# Side-chain replacements in a minibinder against a Kocuria sugar O-acetyltransferase

A tryptophan projecting from a strand marks the binding site on this sugar O-acetyltransferase from Kocuria. The binder is a helical miniprotein of 81 residues. All structures and effects on binding described here are computed, not measured.

Target sequence: MGHAGRNVHFEPTLRVEFGFNISVGDDFYVSFDCVMLDGGGITIGDSVLIGPRTRIFTTNHALDPDERAAGACMARPVRIGDQAWIGGSVVINPGVSIGDGAVIGSGSVVTSDQPARSVAAGVPARVLREITDRDRTGWPS

Starting binder: SEYDDYLQDAKRVLELYKQGKIGERLIQFILSAFMIFARADIKELEKSDDPEDKKELKEAKAFLKELEKLAKEFEEYKKKQ

That tryptophan, target Trp85, initially meets Tyr6 from binder helix 1 and Ala33, Phe34 and Phe37 from helix 2. Helix 1 also lies along target Tyr29, while helices 2 and 3 surround Trp139 in a target loop. Each mutant is compared with the parent, meaning the best design up to that point.

## Mutant 1

Changing binder phenylalanine 29 to methionine and phenylalanine 34 to methionine, both in helix 2, is predicted to be highly beneficial. Position 29 keeps target Gln83 but leaves Ser47 and Val48, and position 34 keeps target Trp85 but leaves Leu49. Elsewhere, binder Tyr6 adds packing and a backbone hydrogen bond with target Ser106, and binder Ile22 reaches target His9. Flexible methionines may let the binder settle better than rigid rings do, though neither can be credited alone. This mutant becomes the parent.

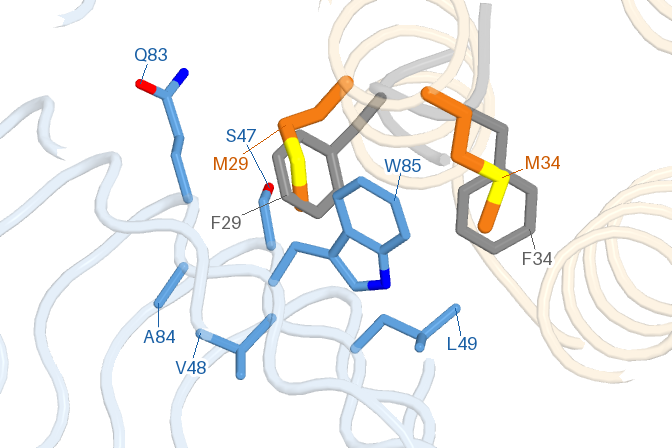
Binder phenylalanines 29 and 34 (gray) changed to methionine (orange), with target residues including Leu49, Gln83 and Trp85 (blue). These views use one predicted model apiece and draw its polar contacts as dashes; the text goes by what most predictions agree on, which may be fewer bonds.

## Mutant 2

Isoleucine 36 to serine, in binder helix 2, is predicted to be neutral. Both residues rest against target Asp135, and serine adds a hydrogen bond to its backbone, perhaps offsetting the lost nonpolar bulk. The parent is retained.

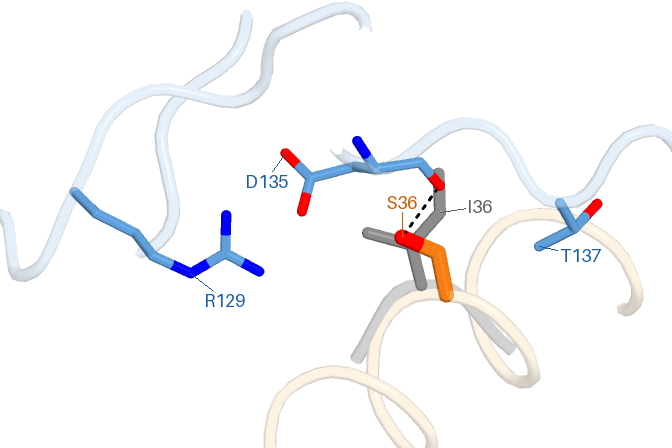
Isoleucine 36 to serine, with target Arg129, Asp135 and Thr137.

## Mutant 3

Isoleucine 22 to serine in a binder loop, with arginine 39 to tyrosine in helix 2, is far inferior by the score. Serine gives up the packing against target His9 and only grazes Asn7 and Asp27, while tyrosine meets target Thr137 as arginine does. Binder Met35 also loses target Trp139. Reduced nonpolar contact is a plausible cause, but either replacement could be responsible, and neither is kept.

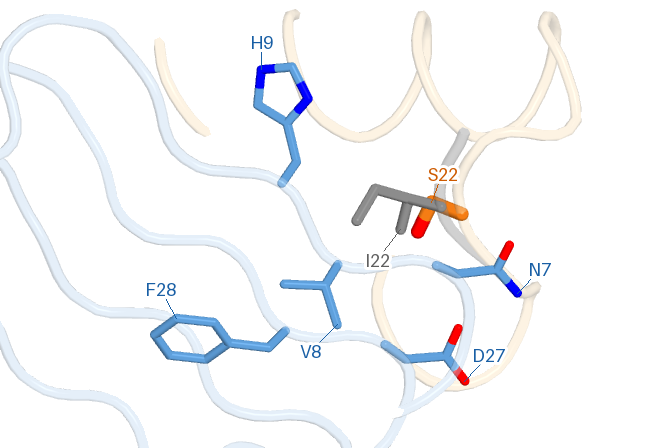
Isoleucine 22 to serine, with target Asn7, His9 and Asp27.

## Mutant 4

Methionine 29 to asparagine, in binder helix 2, is level with the parent by the score. Asparagine still lies against target Gln83, and binder Ile22 gains contact with target Tyr29. Binder position 29 apparently does not require a hydrophobic side chain. The parent stays.

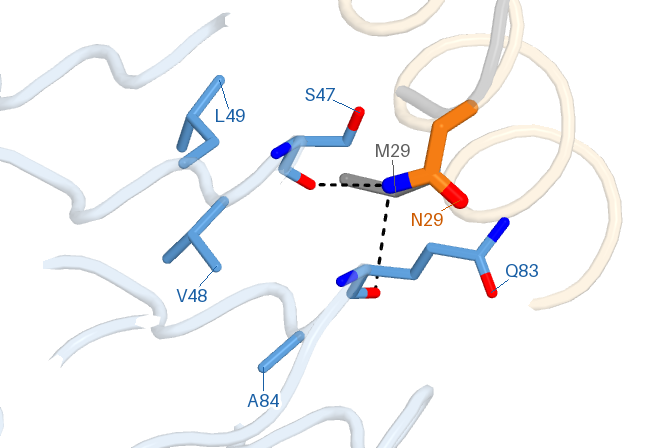
Methionine 29 to asparagine, with target Ser47, Val48 and Gln83.

## Mutant 5

Aspartate 9 to tyrosine, in binder helix 1, is computed to be strongly unfavorable. In the parent, aspartate sits against target Tyr29 and Leu49 and hydrogen bonds to Ser31. The mutant cannot be placed reliably on the target and is dropped. A large ring probably cannot reproduce that short polar contact.

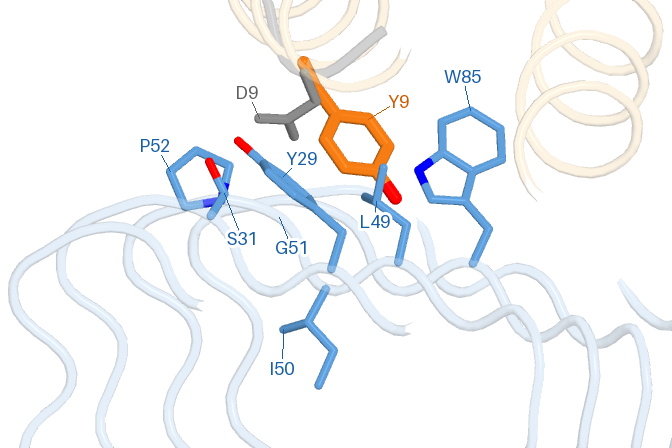
Aspartate 9 to tyrosine, overlaid on the parent's pose, with target Tyr29, Ser31 and Leu49.

## Mutant 6

Together, leucine 26 to valine and serine 32 to isoleucine in binder helix 2 are predicted to be strongly deleterious. Leucine spans target Asp27, Tyr29, Ser47 and Val48, whereas valine reaches only Asp27 and Ser47. Isoleucine keeps target Trp139 and adds Pro140, but binder Met35 loses Trp139, and binder Ile22 shifts off target His9. Valine's shorter reach or crowding by isoleucine could each contribute. Both are discarded.

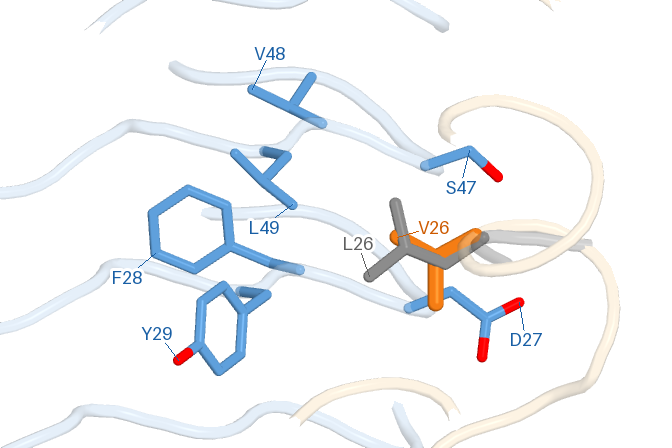
Leucine 26 to valine, with target Asp27, Tyr29, Ser47 and Val48.

## Mutant 7

With aspartate 9 changed to serine in helix 1, the binder is far inferior by the score. No dependable bound arrangement emerges, and the parent stands. Since small serine fares poorly just as tyrosine does, bulk alone is an unlikely explanation. The hydrogen bond to target Ser31 may need the carboxylate's reach or charge.

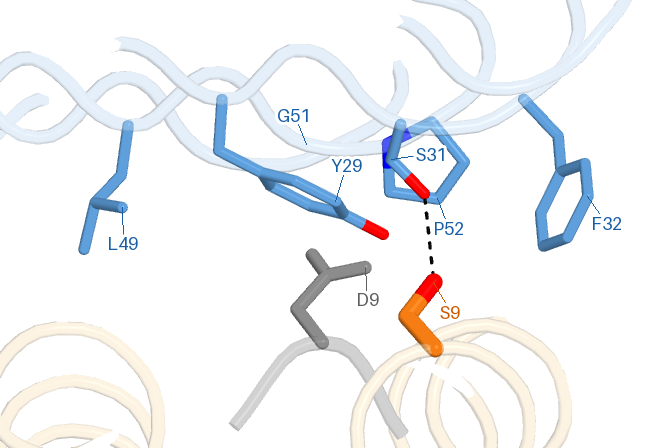
Aspartate 9 to serine, with target Tyr29, Ser31 and Leu49.

## Mutant 8

Leucine 26 to tyrosine plus phenylalanine 37 to tryptophan, in binder helix 2, is computed to be highly unfavorable. The parent's leucine fits among target Asp27, Tyr29, Ser47 and Val48, and its phenylalanine leans on Trp85. Either larger side chain might overfill its space, but the mutant's placement is too uncertain to tell. Neither is adopted.

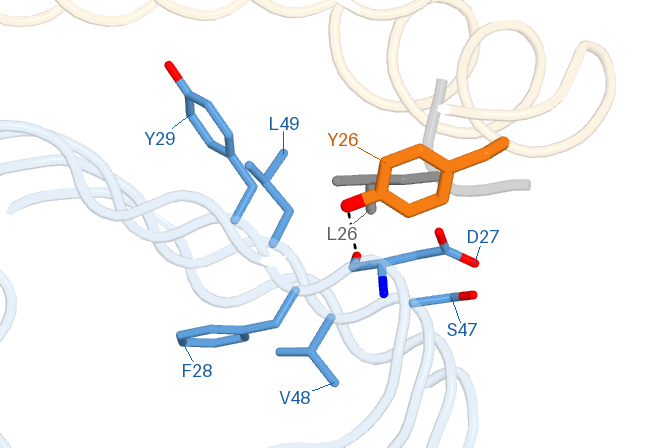
Leucine 26 to tyrosine, with target Asp27, Tyr29, Ser47 and Val48.

## Mutant 9

The prediction for glutamine 8 to alanine, in binder helix 1, is neutral. Glutamine only brushes target Phe32, and alanine makes no lasting contact, suggesting a peripheral position. Binder Ala40 gains target Arg129, while binder Asp9 loses its packing with target Tyr29. The parent is unchanged.

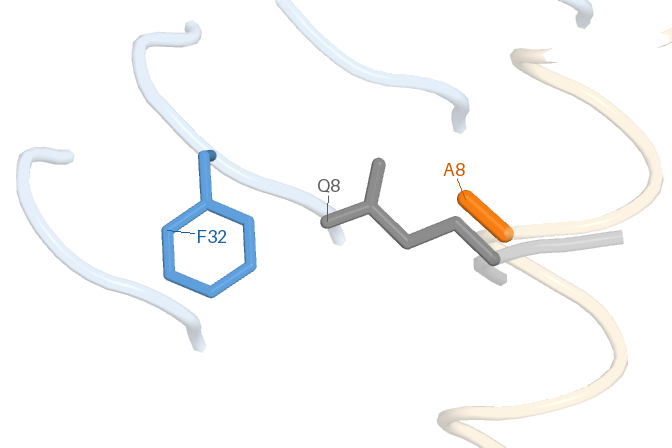
Glutamine 8 to alanine, with target Phe32.

## Mutant 10

Tyrosine 6 to histidine in binder helix 1, with methionine 29 to tyrosine in helix 2, is comparable to the parent by the score. Histidine keeps target Trp85 but loses the packing and both hydrogen bonds with Ser106. The new tyrosine bonds to the backbone of target Gln83 and extends over Ala84 and Trp85. Gain and loss may cancel, or both may matter little. The pair is not carried forward.

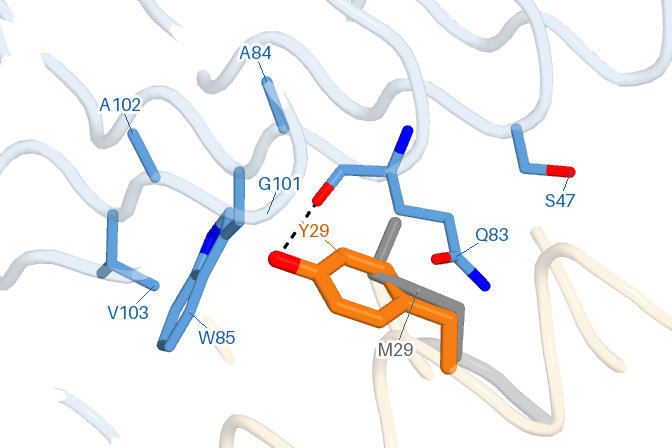
Methionine 29 to tyrosine, with target Gln83, Ala84 and Trp85.

## Mutant 11

Serine 32 to valine, in binder helix 2, is predicted to be neutral, so the parent remains. Valine stays against target Trp139, while binder Met35 loses that contact. The same loss occurs in mutants 3 and 6, and so is unlikely to explain their decline by itself.

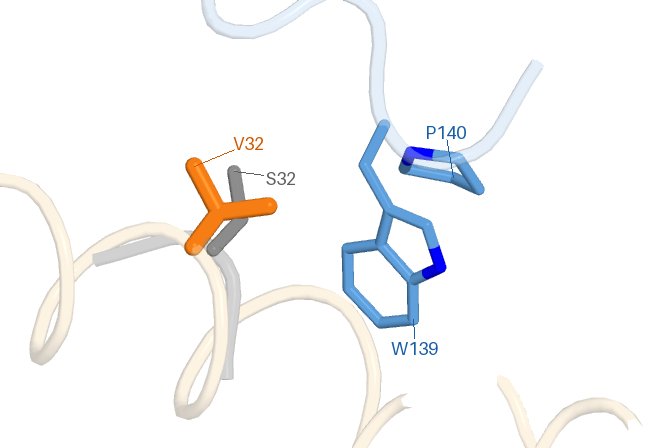
Serine 32 to valine, with target Trp139 and Pro140.

## Mutant 12

Combining leucine 16 to arginine in binder helix 1 with methionine 34 to asparagine in helix 2 is predicted to be severely deleterious. In the parent, leucine covers target His9 and Tyr29, and methionine meets Trp85. The mutant has no well-defined position on the target and is set aside. Charged or polar groups may suit these ring faces poorly, though the two effects cannot be separated.

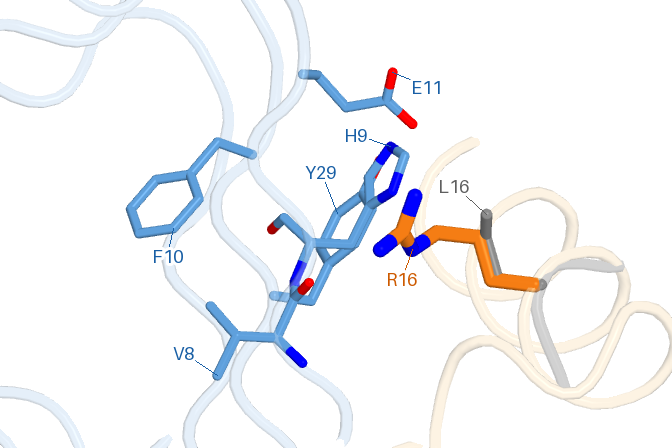
Leucine 16 to arginine, overlaid on the parent's pose, with target His9, Glu11 and Tyr29.

## Mutant 13

Methionine 34 to isoleucine, in binder helix 2, is far inferior by the score. Isoleucine still touches target Trp85, although Glu75 in binder helix 3 loses its hydrogen bond to target Trp139. The local contacts do not explain so large a drop, but branching near the backbone may alter how the helix sits. Methionine is retained.

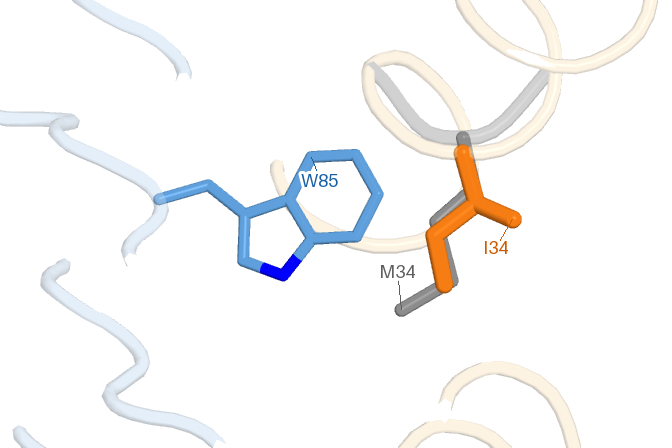
Methionine 34 to isoleucine, with target Trp85.

## Mutant 14

In binder helix 2, arginine 25 to valine is computed to be very unfavorable. Arginine only skims target Asp27 and Ser47, yet the mutant cannot be positioned with confidence. Such light contacts leave the result unexplained. Lost attraction to Asp27 or valine's poorer helix propensity may contribute, and arginine stays.

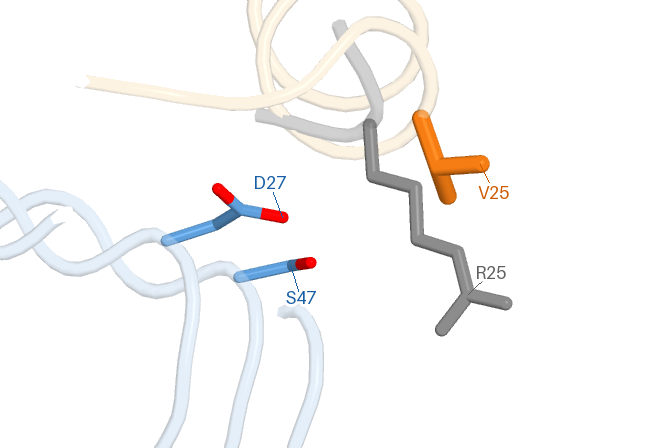
Arginine 25 to valine, overlaid on the parent's pose, with target Asp27 and Ser47.

## Mutant 15

Tyrosine 6 to aspartate, in binder helix 1, is superior by the score. Aspartate remains against target Trp85 but gives up the packing and hydrogen bonds with Ser106. Farther away, binder Ser32 gains a hydrogen bond to the backbone of target Trp139. The local losses do not account for the benefit, which may reflect a small shift of the whole binder. This mutant becomes the parent.

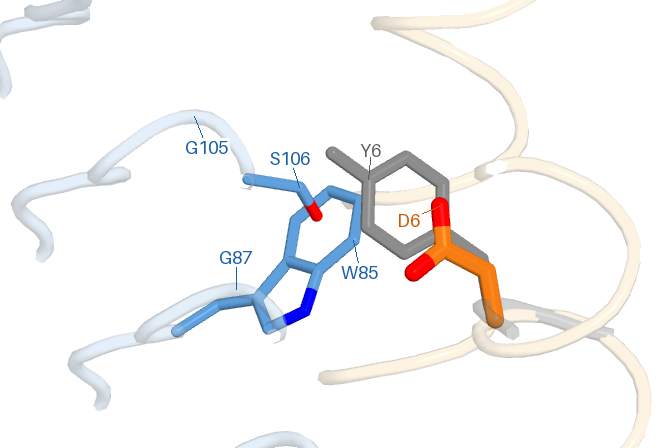
Tyrosine 6 to aspartate, with target Trp85 and Ser106.

## Mutant 16

Glutamate 2 to leucine, near the start of binder helix 1, is predicted to be neutral. Glutamate touches target Ser106, whereas leucine has no persistent partner, again suggesting that Ser106 contributes little. The parent is kept.

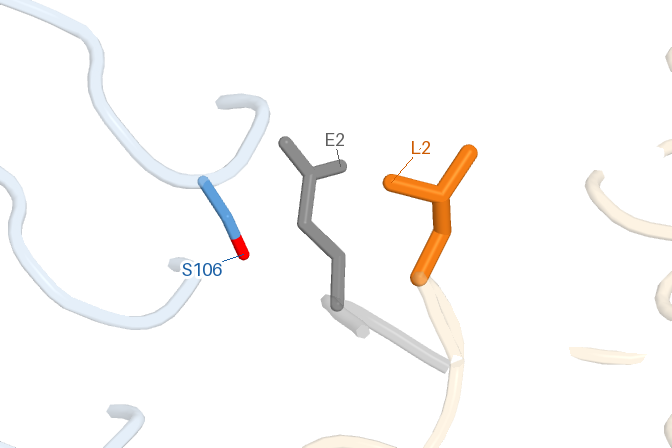
Glutamate 2 to leucine, with target Ser106.

## Mutant 17

Arginine 12 to asparagine in binder helix 1, with methionine 29 to tyrosine in helix 2, is computed to be unfavorable. Position 12 trades a salt bridge with target Glu11 and a hydrogen bond to His9 for a hydrogen bond to target Tyr29. The new tyrosine again bonds to the backbone of target Gln83, but binder Ser32 loses its bond to Trp139 and binder Ala33 leaves Trp85. Because mutant 10 tolerates this tyrosine, losing arginine seems the likelier cause, although neither mutant isolates it. The parent stands.

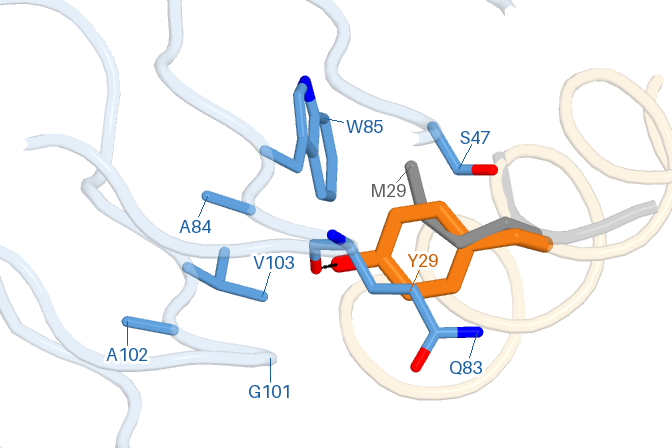
Methionine 29 to tyrosine, with target Gln83, Ala84 and Trp85.

## The final design and what the target favors

The best design is mutant 15, which carries tyrosine 6 to aspartate, phenylalanine 29 to methionine and phenylalanine 34 to methionine. It is far superior to the start by the score, and its interface is predicted with confidence.

Final binder: SEYDDDLQDAKRVLELYKQGKIGERLIQMILSAMMIFARADIKELEKSDDPEDKKELKEAKAFLKELEKLAKEFEEYKKKQ

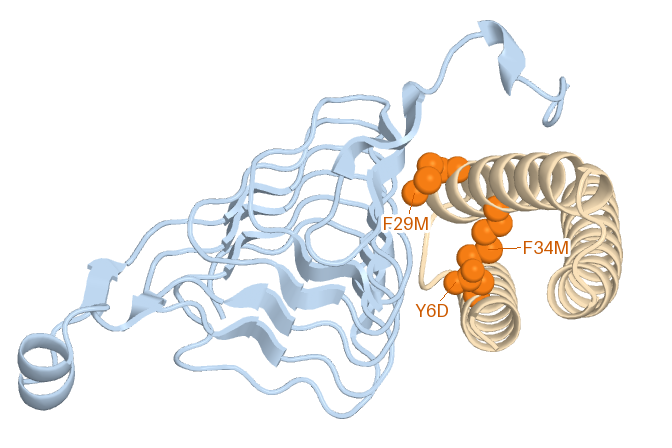
The final complex, with the target pale blue, the binder pale orange and side chains that differ from the start as orange spheres.

Around target Trp85, the predictions favor a nonpolar surface of binder Ile30, Ala33, Met34 and Phe37, with unbranched methionine preferred to isoleucine at 34 and aspartate preferred to tyrosine at neighboring position 6. Near target His9 and Tyr29, they favor keeping binder Leu16, Ile22 and Leu26, although that evidence comes from paired replacements. Target Trp139 is held by binder Leu31, Ser32, Met35, Ala71, Phe74 and Glu75.

Among charged binder residues, the predictions favor Asp9 facing target Ser31, Arg25 near target Asp27 and, less certainly, Arg12 paired with target Glu11. Binder positions 2, 8, 29 and 36 show some tolerance, and 32 accepts valine. The changes to avoid are removing the charge at 9 or 25, introducing beta branching at 34 and, more tentatively, resizing Leu26 or making positions 16 and 22 polar.